The target was a cyclic nucleotide-binding domain-containing protein from Eubacteriales.

Target sequence: MIELPSQLYALGKPKVFSKGTHIYHTQQAVTQCYYIISGIVKVYIDHRNGKRSALDFFNGGDWLGEISIFIHEDTIKENQVLEEVHCLEFDLNMLQEYCNSSSNISFYFATYMANKLLDRSYRMSEYMNYSLAEKLAQFIIRYEKNGIYSISHTDASEYLNVSYRHVLYIIKKFCDQGILKKEKHYRITDYTQLEEYVDCHGSSE

Starting nanobody, numbered sequentially along the chain: QVQLVESGGALVQPGGSLRLSCAASGFTSPPILMRWYRQAPGKEREWVAGMITVQNSISYEDSVKGRFTISRDDARNTVYLQMNSLKPEDTAVYYCNVFSRGEYWGQGTQVTVSS

Folding the sequences together gives this model.
């Protein structure tokens, strides 16, 4: 996780978004950027055939709206808060001014965006080569919090671009193998077995 | 109700040290962002130090880096600002700022650095 520059600590206005709400509305240009402290936001596309694909899930250390600092975005992707978000809010014009006047802030965003691009590129390449069990194991490890996996099967199916039934089948398989235990959410009960599904890459978090 | 109580402000000689405390009470959720600000007479309030607890992230304004240390007592919901090598320029009212589900400010504590 890249350390947030001190100027952004100083200027960020704290804000909370409740589960189920939207941070951006589709009809308006980006005028605010958000640095997520905690919580989860799904960014997605609704296709004409009625299916939904998740483009990414963002959590602590991630930004929303940061692309607009550098280039104009004609279309804002849909978003939804999956877990209550605590964040710092920033005016877009202010961030643009800081990026123009401070090489440290520009380099911070360049590094953040480079890492995000690299991660997305690896995920695309790996998904062509992995079974659903491997993909779901990667997804659980990526989005678990203190041993608890709380992403809905619907959201997981949208992210993995697979049917809801396939997600259910693999979740049941992981429960039967003693990898997960169903409680209010799913508890990871065997990290070693779960990681064996993903140990083709050795990528760090 | 939520309350923030700063303490520890005093008159001190240049080169001296002080520790400011900000005791937080009445929160229904643990604080997640804790910041110190200061305001000198006739000047705008300026940020001094900050901590994001869930990320274990700490940052300082350049003029205090290496001299000031922000810290937290996990058991007491108390934030500290240890101020060493104090200079006359550090003279100000120091404010605690805490974010949990809302943003809260303390009343301020006066620090005066003078010979």
């Amino acid at each position: 996780m890249i350390e947030l520059p001190s100027q952004l600590y100083a200027l960020g206005k704290p804000k909370v978004f409740s589960k189920g709400t939207h941070i951006y509305h589709t009809q308006q240009a980006v005028t605010q950027c958000y640095y997520i402290i905690s919580g989860i936001v799904k960014v997605y596309i609704d296709h004409r055939n009625g299916k939904r694909s998740a483009l990414d899930f963002f959590n602590g250390g991630d930004w929303l709206g940061e692309i607009s600092i550098f280039i104009h975005e004609d279309t804002i992707k849909e978003n939804q808060v999956l877990e209550e978000v605590h964040c710092l809010e920033f005016d877009l014009n202010m961030l643009q001014e800081y990026c123009n006047s401070s090489s440290n802030i520009s380099f911070y965003f360049a590094t953040y965006m480079a890492n995000k691009l690299l991660d997305r590129s690896y995920r695309m390449s790996e998904y062509m080569n992995y079974s659903l069990a491997e993909k779901l194991a990667q997804f659980i490890i990526r989005y678990e919090k203190n041993g608890i996996y709380s992403i809905s099967h619907t959201d997981a199916s949208e992210y993995l671009n697979v049917s809801y039934r396939h997600v259910l089948y693999i979740i049941k398989k992981f429960c039967d193998q003693g990898i997960l235990k169903k409680e209010k959410h799913y508890r990871i009960t065997d990290y070693t077995q779960l990681e064996e599904y993903v140990d083709c890459h050795g990528s760090s978090e | 109700q939520v309350q923030l109580v700063e303490s520890g402000g005093a008159l001190v000689q240049p080169g001296g040290s002080l520790r400011l405390s900000c005791a937080a009470s009445g929160f229904t959720s643990p604080p997640i962002l804790m910041r110190w600000y200061r305001q000198a007479p006739g000047k705008e309030r300026e940020w001094v130090a900050g901590m994001i607890t869930v990320q274990n992230s700490i940052s300082y304004e350049d003029s205090v880096k290496g001299r000031f240390t922000i810290s937290r007592d996990d058991a007491r919901n108390t934030v500290y600002l240890q101020m060493n090598s104090l200079k006359p320029e550090d003279t100000a009212v120091y404010y605690c700022n805490v974010f949990s589900r809302g943003e809260y400010w303390g009343q301020g504590t006066q620090v005066t650095v003078s010979s």

Every structure and binding outcome here was a computed prediction, with no experiment behind it.

## Candidate 1

L33F+F99H was predicted to bind far worse than the starting nanobody. The binder's L33 had rested against target Y9, and its F99 against target P14, K15, V16 and H86. No reliable bound arrangement emerged, so either extra bulk at 33 or added polarity at 99 could have been responsible.

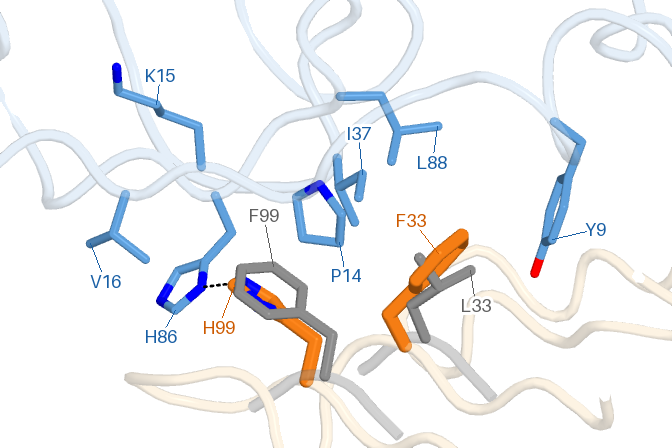
F99H and L33F near target Y9, P14 and H86, with old side chains gray, new ones orange and target residues blue. Here and below, any dashes link polar atoms that lie close in one sampled model; the description keeps to bonds found in a majority of the models.

## Candidate 2

With G50D+S57D+S59E, predicted binding fell sharply, and the model could not place the nanobody. All three positions had bordered target Y9, which S57 hydrogen-bonded. Clustering acids around an aromatic ring, near the target's acidic E3, was plausibly costly.

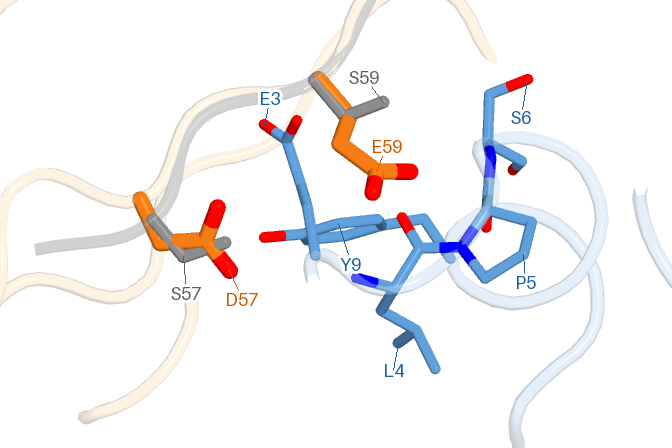
S57D and S59E laid onto the earlier pose, near target E3, S6 and Y9.

## Candidate 3

L33F+I52F+E103N also gave a much poorer prediction. The binder's L33 and I52 had both leaned on target Y9, and E103 on target P14. Two new rings may have crowded Y9, though the complex was too uncertain to tell.

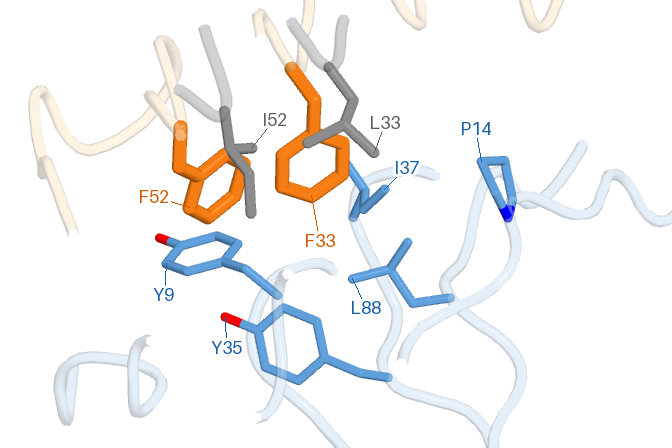
L33F and I52F near target Y9, Y35 and I37.

## Candidate 4

R35Q+S57I+R101N was expected to bind far worse. It replaced three polar contributors: R35 had hydrogen-bonded the target backbone at Y9 and G12, S57 had bonded to Y9, and R101 had formed a salt bridge with target E84. Without a dependable structure, none could be singled out.

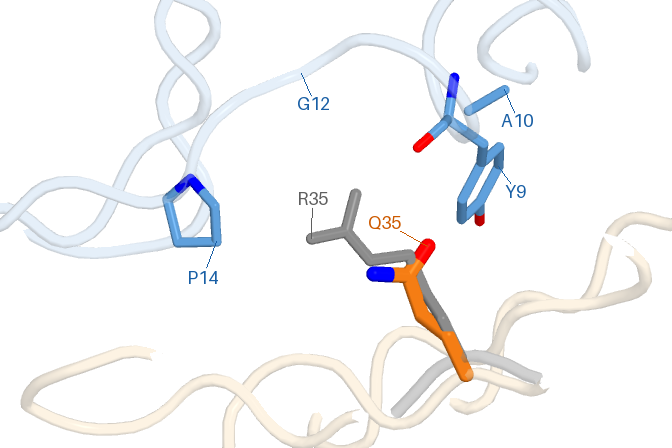
R35Q laid onto the earlier pose, near target Y9, A10 and G12.

## Candidate 5

M34I+V54P+S57Q was predicted to bind better and became the current lead. In CDR2, proline at 54 settled against target I37, which valine had only grazed, and the binder's I32 reached I37 too. The longer Q57 kept a backbone hydrogen bond to target Y9, while extending to E3 and bonding to the backbone of L4. Position 34 had no lasting contact either way. The broader CDR2 footprint was a likely explanation, though no substitution was tested alone.

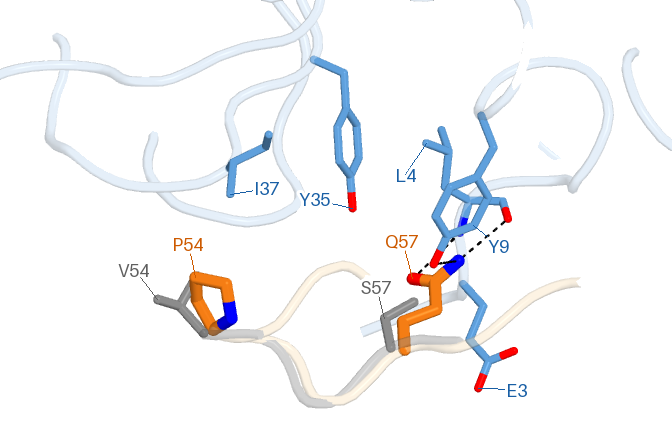
S57Q and V54P near target E3, L4, Y9 and I37.

## Candidate 6

Predicted binding declined with I52L+Q57K+F99D. Leucine at 52 preserved the contacts with target Y9 and I37, but K57 lost glutamine's hydrogen bonds. D99 bonded to target H86 and still met P14, yet gave up K15 and V16. The binder's Q55 also lost its hold on target M1 and Y35. The changes at 57 and 99 looked the likelier causes.

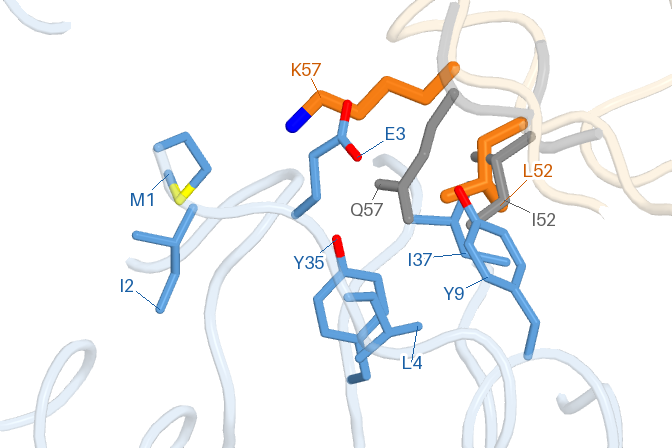
Q57K and I52L near target E3, L4, Y9 and I37.

## Candidate 7

Q55L alone improved predicted binding and was carried forward. Glutamine had touched target M1 and hydrogen-bonded to Y35 and the backbone of I37, whereas leucine nestled against M1, Y35 and G60. This greasy patch apparently preferred hydrophobic cover, even though the binder also lost L33's contact with target Y9 and S100's backbone bond to target H86.

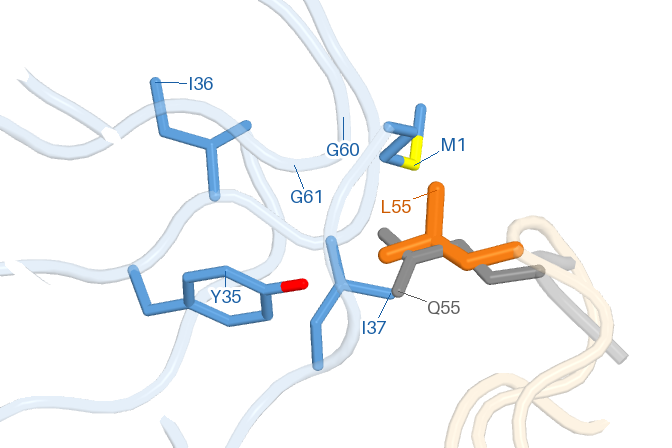
Q55L near target M1, Y35 and G60.

## Candidate 8

G50P+S59R+F99L was predicted to bind far worse than the current lead, and no credible complex formed. The binder's small G50 and S59 had sat beside target Y9, while F99 covered target P14 through V16 and H86. Crowding at the former site or reduced coverage at the latter could have explained it.

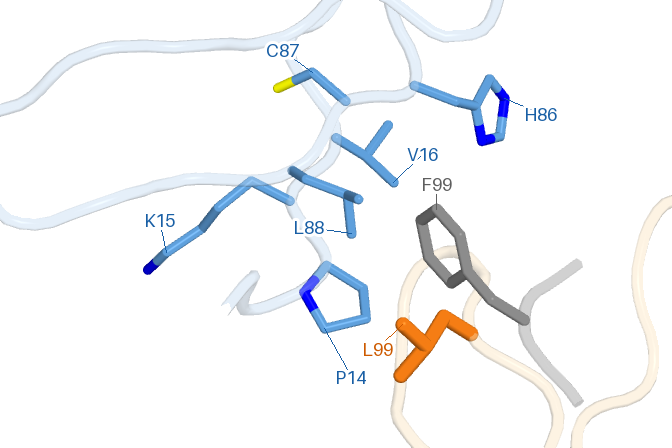
F99L laid onto the earlier pose, near target P14, V16 and H86.

## Candidate 9

A steep drop in predicted binding followed L55V+Q57G+S59R. Valine shortened the side chain covering target M1 and Y35, glycine removed the amide that reached target L4, and arginine added bulk beside target S6 and Y9. The binding mode was left unresolved.

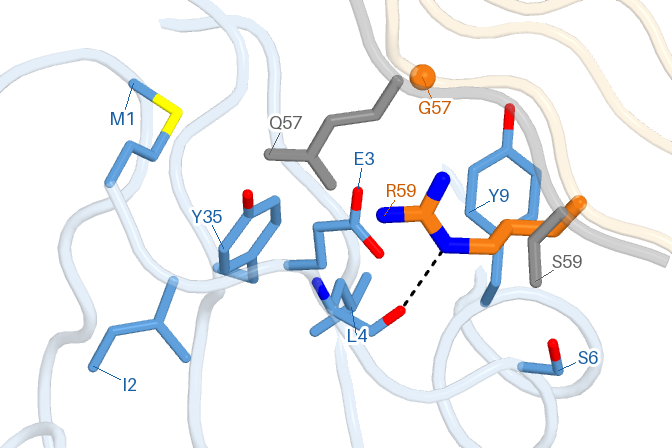
S59R and Q57G near target E3, L4, S6 and Y9.

## Candidate 10

For G50L+S59Y+R101Y, the prediction was much worse. Two small residues beside target Y9 grew large, and the arginine paired with target E84 disappeared. Crowding was a reasonable guess, but there was no trustworthy structure to check.

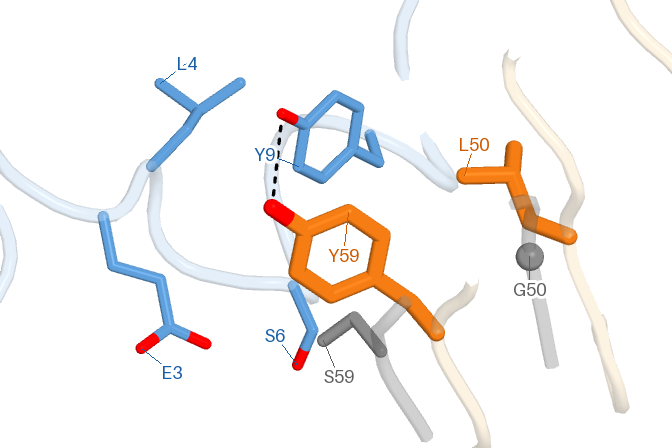
S59Y and G50L near target L4, S6 and Y9.

## Candidate 11

Q57R+S59R was modelled as binding far worse. R59 formed a salt bridge with target E3 and took over the hydrogen bond to the L4 backbone, but left S6, while R57 merely brushed M1 and Y9. The new ion pair apparently could not compensate for displacing the glutamine and serine.

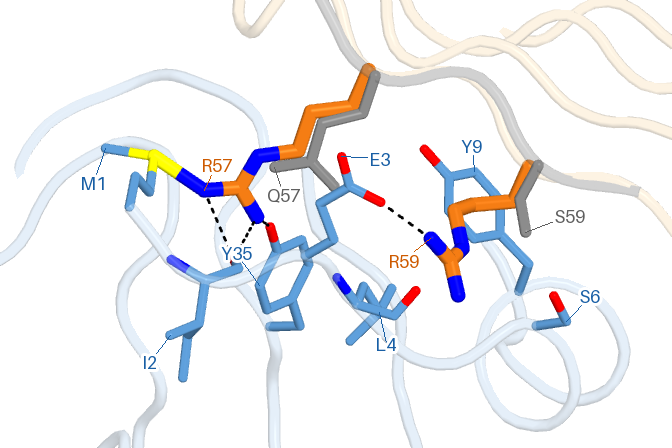
Q57R and S59R near target E3, L4, S6 and Y9.

## Candidate 12

I52E+P54G+I58V weakened predicted binding greatly, leaving the nanobody's placement uncertain. Its I52 and P54 had both covered target I37, while I58 scarcely met target Y9. Putting a charge on that hydrophobic surface and loosening the loop with glycine were both plausible liabilities.

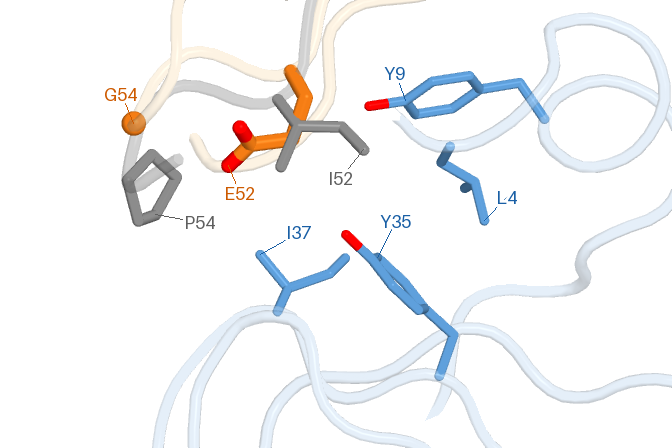
I52E and P54G near target Y9, Y35 and I37.

## Candidate 13

P54R by itself was predicted to bind far worse. Proline's contact with target I37 vanished, and the arginine lay close to target K145. Lost packing and repulsion between positive charges probably outweighed the restored bond from binder S100 to target H86.

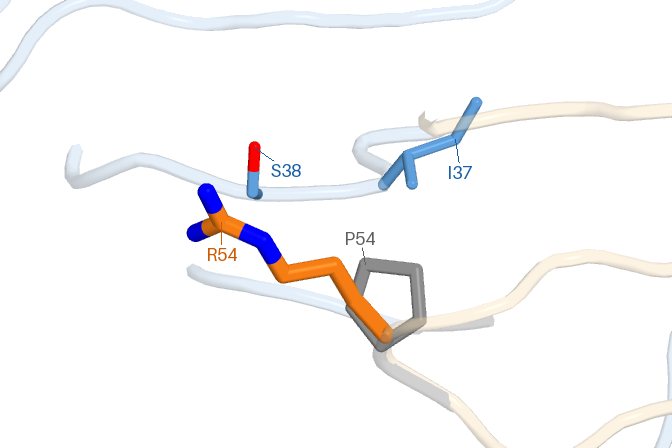
P54R near target I37 and S38.

## Candidate 14

P31F+I52L+R101D was predicted to bind better and became the current lead. L52 added target L4 to its contacts with Y9 and I37. Nearby, binder L33 regained target Y9, P54 reached S38, and F99 reached I37. Position 31 made no persistent contact, and D101 only skimmed target V16, abandoning E84 and H86. That salt bridge was thus dispensable here, and closer packing may have supplied the gain.

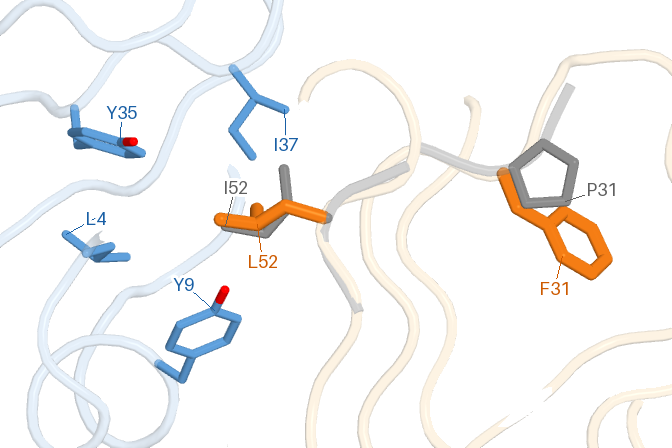
I52L and P31F, with target L4, Y9, Y35 and I37.

## Candidate 15

With R35S+L55D, expected binding collapsed and no convincing complex remained. Serine gave up arginine's bonds to the target backbone, while aspartate put a charge against target M1, Y35 and G60. Given leucine's earlier benefit there, the aspartate was the stronger suspect.

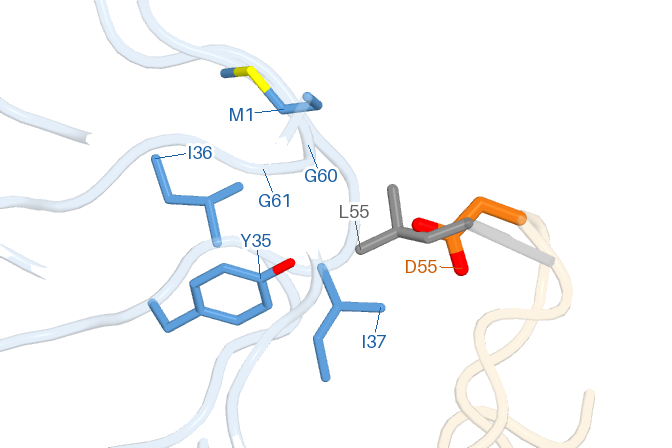
L55D near target M1, Y35 and G60.

## Candidate 16

R35Q+G102D brought better predicted binding and replaced the current lead. Q35 lost the hydrogen bonds to the backbone of target Y9 and G12, retaining only a glancing touch on Y9, and position 102 stayed off the interface. The contacts did not explain the gain, but they showed that this design could do without R35's bonds.

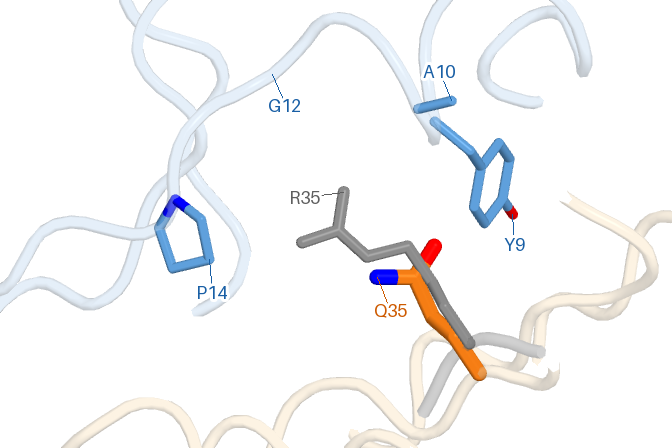
R35Q near target Y9, A10 and G12.

## Candidate 17

S59Y+S100Y was predicted to bind far worse. Y59 added packing and a backbone hydrogen bond at target L4, Y100 leaned on target H86, and further contacts appeared elsewhere. However, the binder's framework W47 lost target S6 and A10, and L52 lost L4. The larger rings may have shifted the nanobody off its seat.

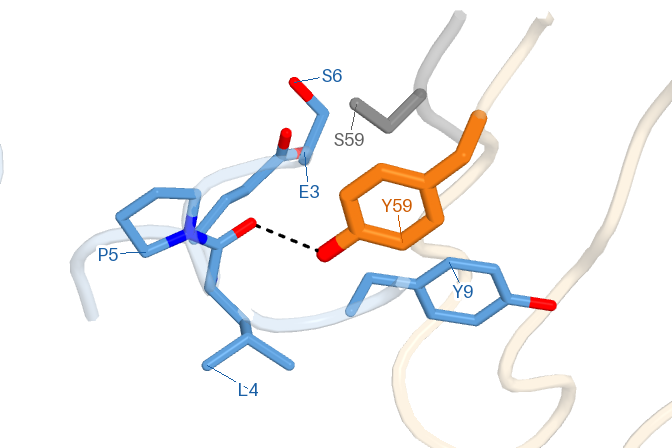
S59Y near target L4, S6 and Y9.

## Candidate 18

L52H+L55M+F99H produced a large loss in predicted binding, with no well-defined complex. All three original side chains had touched target I37 and its surroundings. Two polar histidines and a more flexible methionine probably covered that surface less well.

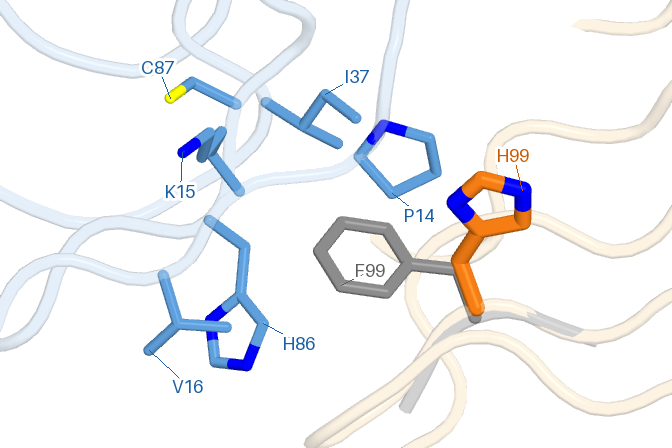
F99H laid onto the earlier pose, near target P14, V16, I37 and H86.

## What the predictions favored

Candidate 16 was the best design overall, with a confidently modelled interface and far better predicted binding than the start. It carried P31F+M34I+R35Q+I52L+V54P+Q55L+S57Q+R101D+G102D.

Final sequence: QVQLVESGGALVQPGGSLRLSCAASGFTSPFILIQWYRQAPGKEREWVAGMLTPLNQISYEDSVKGRFTISRDDARNTVYLQMNSLKPEDTAVYYCNVFSDDEYWGQGTQVTVSS

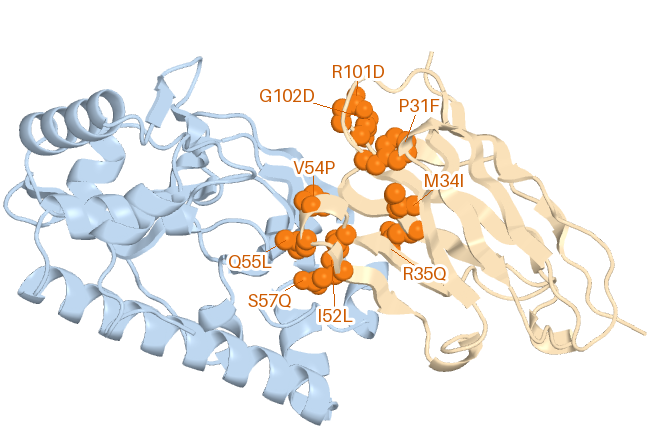
The final complex, with the target pale blue, the binder pale orange and side chains that differ from the start as orange spheres.

The predictions favored hydrophobic coverage around target Y9 and I37. Binder W47 and L33 met Y9, I32 and a compact P54 met I37, and L52 bridged both. Leucine at 55 covered target M1 and Y35, the only gain traced to a single substitution. In CDR3, the aromatic F99 spanned target P14 through V16 and H86, and every candidate replacing it fared worse, though always alongside other changes.

The favored polar contacts were neutral: binder Q57 bonded to the backbone of target L4, and the backbone of S100 to target H86. Neither arginine at 35 nor at 101 was required.

The predictions argued against arginine at binder position 54. Less directly, from combined substitutions, they discouraged charges at 52, 55 and 57, and larger residues in place of L33, G50 or S59 beside target Y9. Extra salt bridges or hydrogen bonds did not make up for disturbing that close fit.